# A nanobody against an alphaproteobacterial SH2 domain-containing protein

The surface this nanobody covers runs from a short helix, through an acidic loop, and along a strand with exposed backbone and several nonpolar side chains. It belongs to an SH2 domain-containing protein from Alphaproteobacteria, of which the sequence here may be a single domain.

Target sequence: MCTVDSALQDDCISLVQRRDAEGAYLIRIGTLQTVVTISLRRTWGSRTAFRQSHAIKTPRQPCPNWSCAPEAETPGDALRKAIIGLTMHYRKAVGEGHSPAEEWLVPGN

Starting nanobody: QVQLQESGGGLVQAGGSLRLSCAASGSISSKASTTWYRQAPGKQREWVATMKSSGKIDYASSVEGRFTLSRDNAKNTVYLQMNSLKPEDTAVYYCNLYDLGDDYWGQGTQVTVSS

Modelled complex:
Amino acid sequence: MCTVDSALQDDCISLVQRRDAEGAYLIRIGTLQTVVTISLRRTWGSRTAFRQSHAIKTPRQPCPNWSCAPEAETPGDALRKAIIGLTMHYRKAVGEGHSPAEEWLVPGN
Amino acid sequence: QVQLQESGGGLVQAGGSLRLSCAASGSISSKASTTWYRQAPGKQREWVATMKSSGKIDYASSVEGRFTLSRDNAKNTVYLQMNSLKPEDTAVYYCNLYDLGDDYWGQGTQVTVSS
């Protein structure tokens, strides 16, 4: 299982703020300056849901990457799932030669 | 079994500097990460900075530009250089080492910044 500390070791992100008691993690992705907030909460059945303030939409995607299943078994797994959903698309677009742009980060409601 | 010892705290005037040390005893893997937290009386423990296993460092926005983490691998010691200290930085500072799924905590060191 992935812990919160393990999920935050991803080098594609920079941690801006960590509020473990509130389940809030403020990060930047790659070279982008927009701060993305990932919020965790426990749900019934001992699972953890996440919300994210932004989704990513790179040139290779038809639509932003909003998760259709924004939960996991533990807080660490939920945080990792949220982070990978952002960083995977970022890395792929950069690896294919696209220049990072702030417009890749699409705010939610 | 890993044990951590914080040191370097004390009383300093605003604008001054202190260097905190977190010395680890025992075996530390190459995948360990070190985090500083602080806790002021009556407040929640607050994240300050993390050195990831890769060596990449993240700082809380409230300390960025004023605090610097560094590591001496030969001494298994992580340093937190605190410059331009403010009364708001007054707290007990705790070192946490995360290694191979385990958390290790020091006892804390008091930092007091007078106006």

All structures and binding changes described here are computational predictions, not experimental observations. Residues are numbered sequentially along each chain, without an antibody numbering scheme.

At the start, the binder's CDR2 meets the target from L8 to L15, and its framework residue W47 lies against the target strand from L15 to R18. CDR3 sits beside the target's T3 and D5. Each trial edits the best design so far, called the parent. Edited residues always belong to the binder.

## CDR2 and its neighbors along the helix and strand

What does S33V do alongside a change at the center of CDR2, in S33->V + K52->F? In CDR1, S33 only grazes the target's Q9. K52 rests against Q9 and hydrogen bonds to the target backbone at L8, D10 and I13. The pair is predicted to be severely damaging, and the model cannot place the binder reliably. Phenylalanine has no side-chain donor for backbone carbonyls, a likely cause, though valine may contribute.

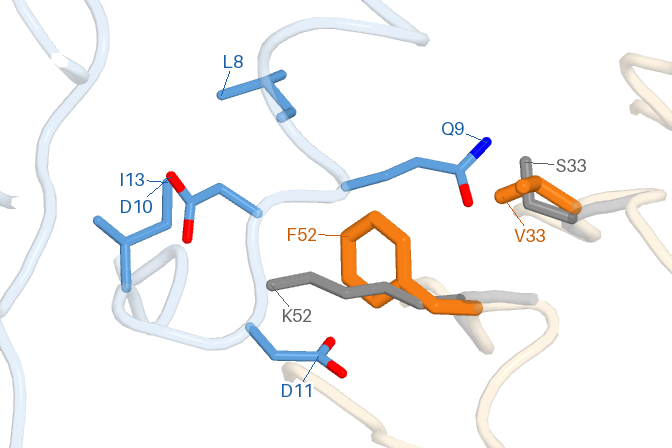
The edits K52->F and S33->V with target L8, Q9, D10, D11 and I13, with old side chains in gray, new ones in orange and target residues in blue. Only one of the repeated predictions is pictured each time, with dashes for its possible hydrogen bonds; the discussion ignores those that don't recur across predictions.

How does the binder respond to the added positive charge of D58->K + Y98->R? D58 lies against the target's S14 and L15 and hydrogen bonds to the L15 backbone. Y98, in CDR3, hydrogen bonds to target T3 and touches T3 and D5. The modelled interface deteriorates sharply, leaving no dependable pose. Aspartate probably accepts its bond from a backbone NH, which lysine cannot do, and any attraction between arginine and D5 seems insufficient to compensate.

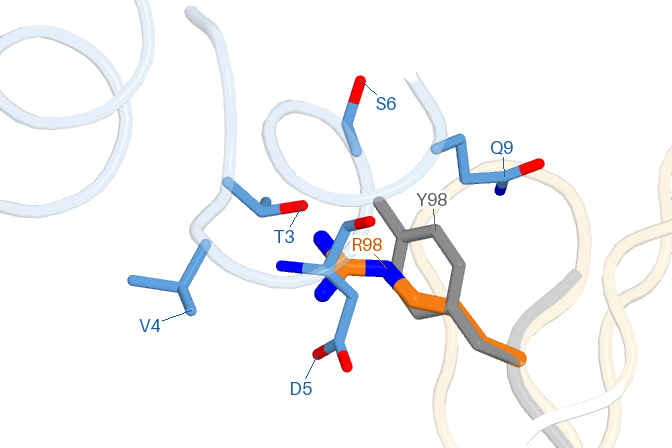
The edit Y98->R with the target's T3, D5, S6 and Q9.

What about S33->T + D58->L? S33 has only its faint contact with target Q9, while D58 holds the strand at S14 and L15. The calculation strongly disfavors this variant and finds no convincing placement. Leucine might seem a good neighbor for the target's L15, but it gives up the backbone hydrogen bond. That loss may matter, as may the branching of threonine.

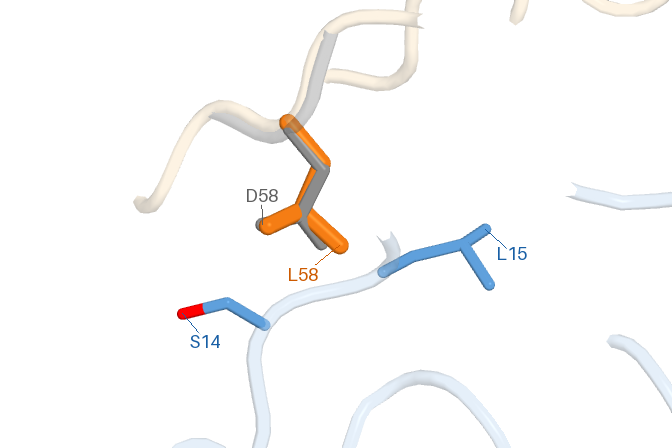
The edit D58->L with the target's S14 and L15.

What happens when both edits fall in CDR1, as in K31->E + S33->T? Each original residue just brushes the target's Q9. The change is predicted to be very damaging, with no settled binding arrangement. Such light contacts do not explain the result. Glutamate could be unwelcome near an acidic surface, or threonine could disturb the loop.

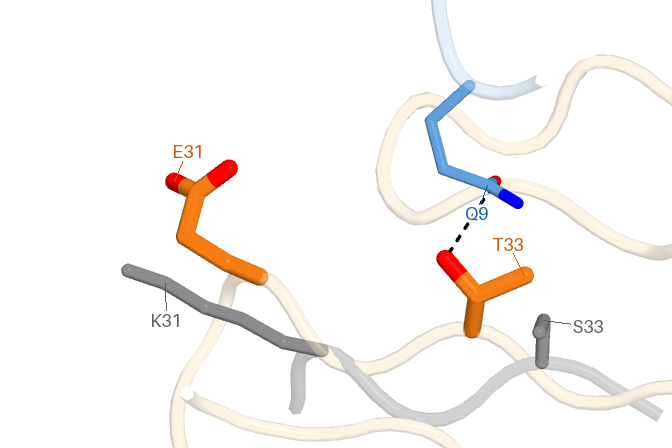
The edits S33->T and K31->E with the target's Q9.

Can other polar side chains serve in K56->R + D58->S? K56 hydrogen bonds to the target's S14 and to the backbone of D11 and I13, and D58 bonds to the L15 backbone. The pair is heavily disfavored by the calculation, and the pose becomes uncertain. Arginine keeps the charge but changes the donor geometry, while serine is shorter than aspartate and neutral. Polarity alone may not be enough here.

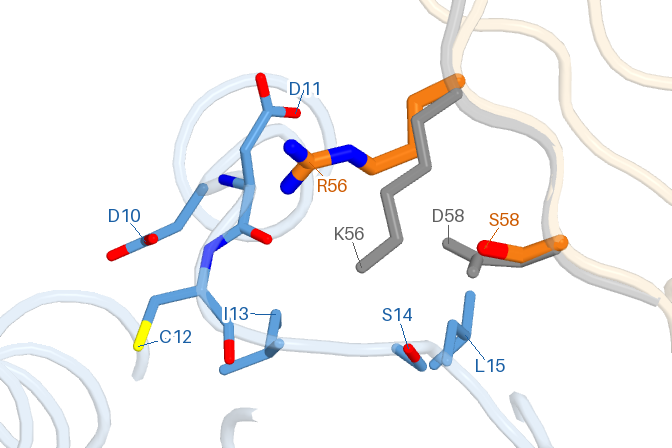
The edits K56->R and D58->S with the target's D11, I13, S14 and L15.

How does S33->H + Y98->L fare? S33 sits at the fringe of target Q9, and Y98 contacts T3 and D5, with a hydrogen bond to T3. The modelled interface deteriorates badly, and no trustworthy complex emerges. Leucine cannot keep that bond, and histidine needs much more room than serine. Every variant with a larger residue at 33 has failed so far, which hints at crowding.

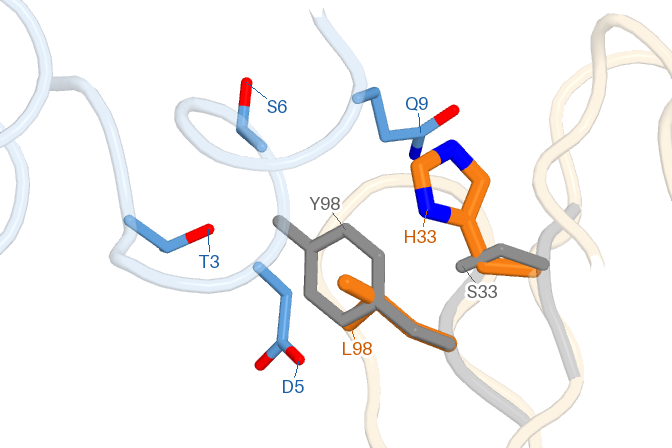
The edits Y98->L and S33->H with the target's T3, D5, S6 and Q9.

What follows from S53->Y + K56->V at the tip of CDR2? S53 hydrogen bonds to target Q9 through both backbone and side chain, while K56 bonds to D11, I13 and S14. These edits are predicted to be highly damaging, and the binder has no well-defined position. Valine lacks lysine's reach and charge beside the acidic loop, and tyrosine may be too bulky. Either could be responsible.

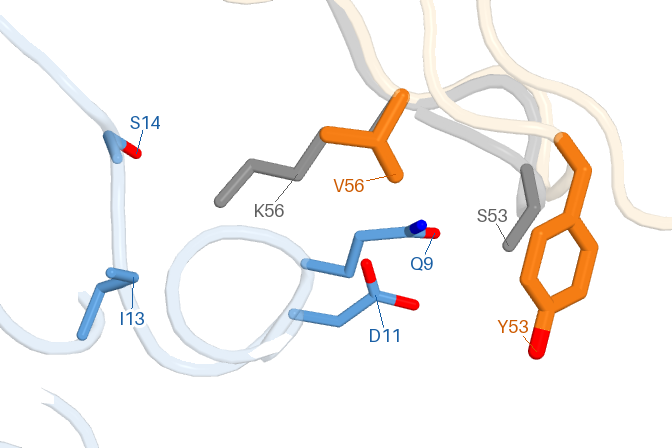
The edits K56->V and S53->Y with the target's Q9, D11, I13 and S14.

## CDR3 and the flanks of CDR2

What is the effect of S53->K + L100->D? S53 makes its hydrogen bonds to target Q9, whereas L100, in CDR3, has no lasting target contact. The modelled interface improves, and this variant becomes the parent.

K53 keeps the backbone bond to Q9 and lays its side chain against that residue, while D100 stays clear of the target. Elsewhere, the binder's K52 loses its bond to L8, and Y98 no longer packs against T3. Lysine's long chain and positive charge plausibly suit a site beside the acidic loop, but neither edit is tested alone.

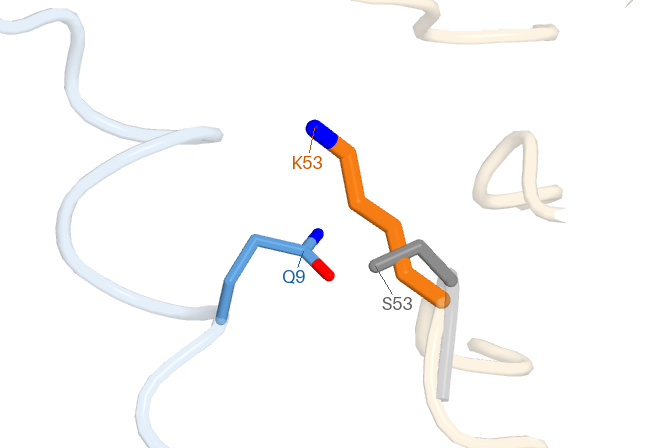
The edit S53->K with the target's Q9.

Where does I57->P + Y98->N lead? I57, in CDR2, makes no persistent contact, and Y98 hydrogen bonds to target T3 and rests on D5. The pair is predicted to be advantageous, so both edits are carried forward.

N98 still touches D5 but has no bond to T3, which therefore appears dispensable. P57 does not engage the target. Proline might steady the backbone between K56 and D58, though the contacts themselves do not account for the gain.

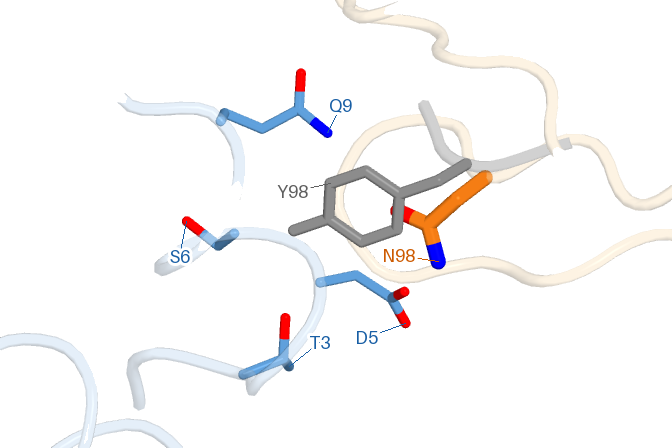
The edit Y98->N with the target's T3, D5, S6 and Q9.

What if tyrosine returns to CDR3, in Y59->L + N98->Y? Y59 only skims the target's L15 and V16, and N98 lies against D5. The edits are predicted to be tolerated, with little net change, and the parent is kept.

L59 touches the strand just as lightly, and Y98 restores the bond to T3. Unless the edits offset each other, neither position distinguishes much between these residues. That would point toward proline as the source of the preceding gain.

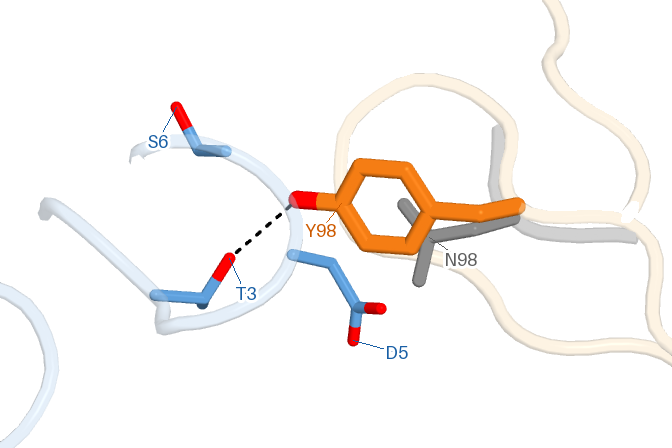
The edit N98->Y with the target's T3, D5 and S6.

How does the present parent take K52->F + D102->N? K52 lies against target Q9 and bonds to the backbone of D10 and I13, while D102, in CDR3, has no regular contact. The calculation strongly disfavors the pair and yields no reliable pose. K52->F has now failed with different partners, this time one that makes no contact. The lysine's backbone bonds are therefore likely to be important.

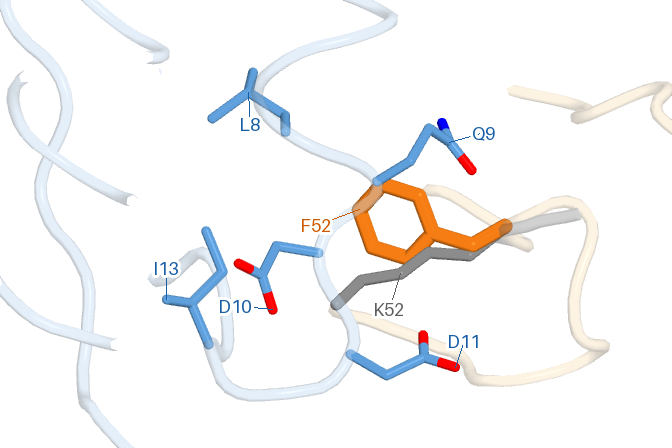
The edit K52->F with the target's L8, Q9, D10, D11 and I13.

What comes of Y59->L + D103->S? Y59 makes glancing contact with target L15 and V16, and D103, in CDR3, holds a negative charge close to the target's D5. This combination is favored by the calculation and becomes the new parent.

L59 keeps the glancing contact, S103 has no steady partner, and a salt bridge appears between the binder's framework E64 and the target's R28. Since Y59->L was part of a neutral pair earlier, relief of repulsion at D5 is the likelier explanation, although leucine could help the framework settle.

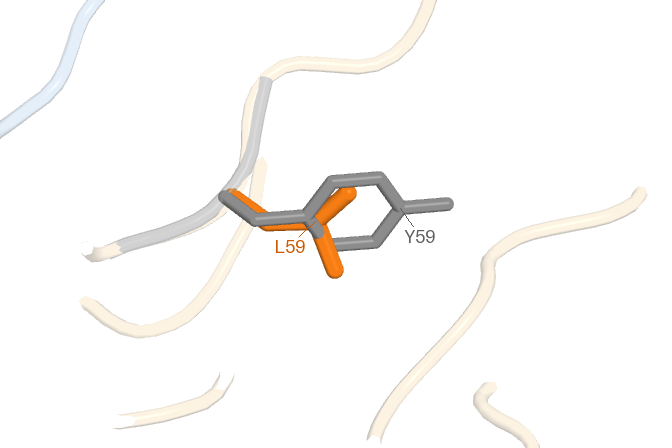
The edit Y59->L, with no target residue near enough to be drawn.

## CDR2 against the acidic loop and strand

How do the residues facing the loop respond to S54->N + K56->G? S54 hydrogen bonds to the target's D11, and in this parent K56 rests against D11. The modelled interface deteriorates steeply, with no clear pose remaining. Glycine removes both packing and positive charge and may loosen the turn. Asparagine can donate a hydrogen bond, but perhaps not from the right position.

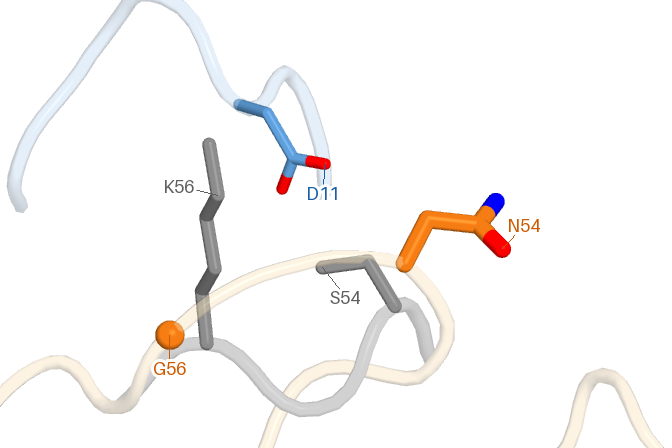
The edits K56->G and S54->N with the target's D11.

What do the conservative edits D58->N + L59->I bring? D58 packs against target S14 and L15 and bonds to the L15 backbone, while L59 lightly touches L15 and V16. They are predicted to be severely damaging, and the complex cannot be modelled with confidence. Asparagine has nearly the shape of aspartate, so the charged carboxylate may be what counts. Isoleucine's branching near the backbone could also be at fault.

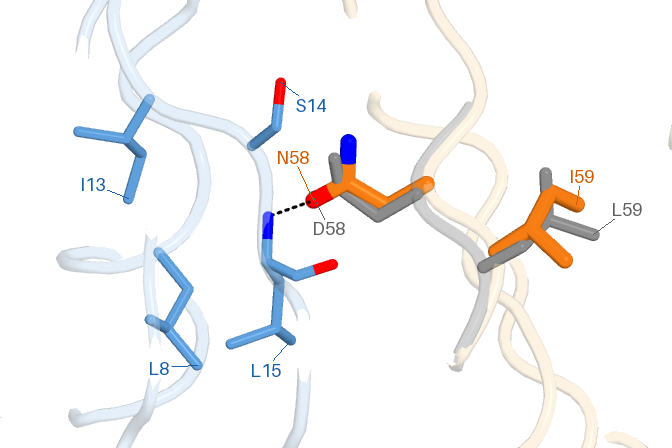
The edits D58->N and L59->I with the target's L8, I13, S14 and L15.

What results from S33->D + D58->I? S33 is again in marginal contact with target Q9, and D58 sits on S14 and L15. The variant is sharply disfavored by the calculation, with no credible placement. Isoleucine cannot accept the bond from the strand, and aspartate at 33 brings extra bulk and negative charge toward an acidic region. Both may cost something.

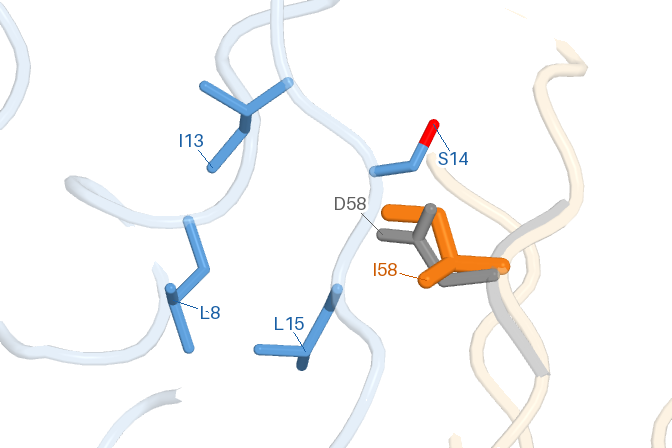
The edit D58->I with the target's L8, I13, S14 and L15.

What if the positive charge shifts along CDR2, with K53->N + D58->R? K53 packs against target Q9 and bonds to it through the backbone, and D58 bonds to the L15 backbone. The modelled interface deteriorates greatly, and the pose is left unresolved. Asparagine could in principle keep the backbone bond at 53. Arginine replaces a short acceptor with a long donor, making it the stronger suspect.

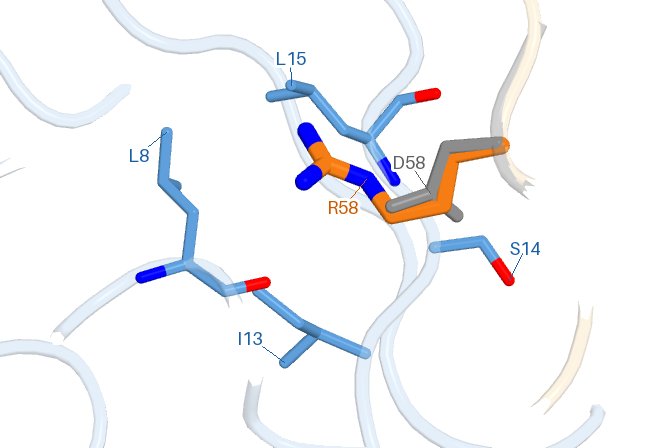
The edit D58->R with the target's L8, I13, S14 and L15.

How does an aromatic ring sit by the strand in K53->S + D58->F? K53 contacts target Q9, and D58 contacts S14 and L15. The pair is predicted to be highly damaging, again without a dependable pose. Serine at 53 supported binding in the starting model, so phenylalanine is the probable cause. Its ring is bulky and cannot make the carboxylate's hydrogen bond.

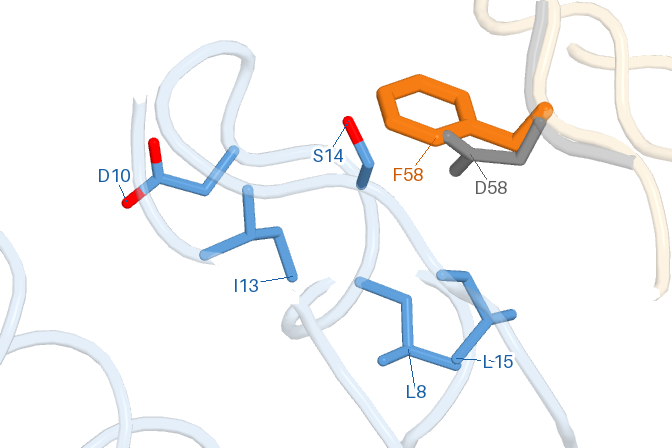
The edit D58->F with the target's L8, D10, I13, S14 and L15.

What does K53->D + S54->Y do? K53 lies along the target's Q9, and S54 hydrogen bonds to D11. The calculation disfavors this by a wide margin and gives no firm placement. Aspartate probably repels the target's D10 and D11, and tyrosine may not fit where a small hydroxyl side chain sat. Their effects cannot be separated.

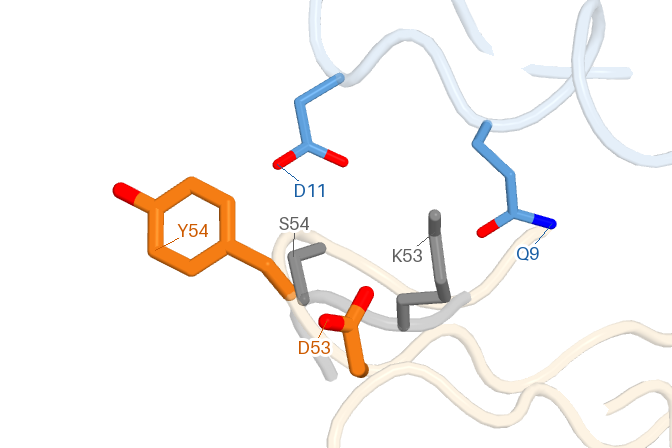
The edits S54->Y and K53->D with the target's Q9 and D11.

## The whole interface

The best design carries S53->K + I57->P + Y59->L + Y98->N + L100->D + D103->S. It is predicted to bind far better than the starting nanobody, with a confidently modelled interface.

Final nanobody: QVQLQESGGGLVQAGGSLRLSCAASGSISSKASTTWYRQAPGKQREWVATMKKSGKPDLASSVEGRFTLSRDNAKNTVYLQMNSLKPEDTAVYYCNLNDDGDSYWGQGTQVTVSS

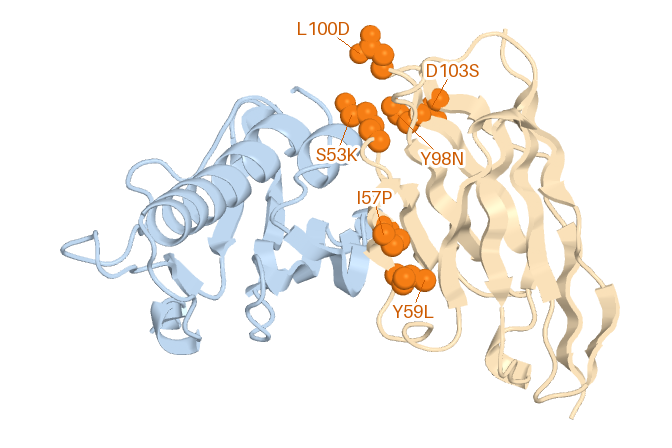
The final complex, with the target in pale blue, the binder in pale orange and side chains that differ from the start as orange spheres.

The predictions favor a binder that grips the target's loop and strand with CDR2. At binder position 52, they favor a lysine that bonds to the backbone of target D10 and I13 and, in the final model, forms a salt bridge with D11. Around it, K53 packs on Q9, a small donor at 54 bonds to D11, and K56 rests against D11. Position 58 appears to need aspartate for the L15 backbone, since every variant replacing it fails, though always alongside another edit.

The binder's framework extends this grip. W47 covers the target from L15 to R18, S61 pairs backbone to backbone with V16, and E64 forms a salt bridge with R28. These positions are never edited, so their importance is inferred from contacts alone.

The predictions also favor keeping a small serine at 33, and they accept proline at 57, leucine at 59 and either asparagine or tyrosine at 98. They argue against negative charge beside the target's D5 or acidic loop, bulky rings at binder positions 52 to 54, and trading backbone hydrogen bonds for nonpolar contact.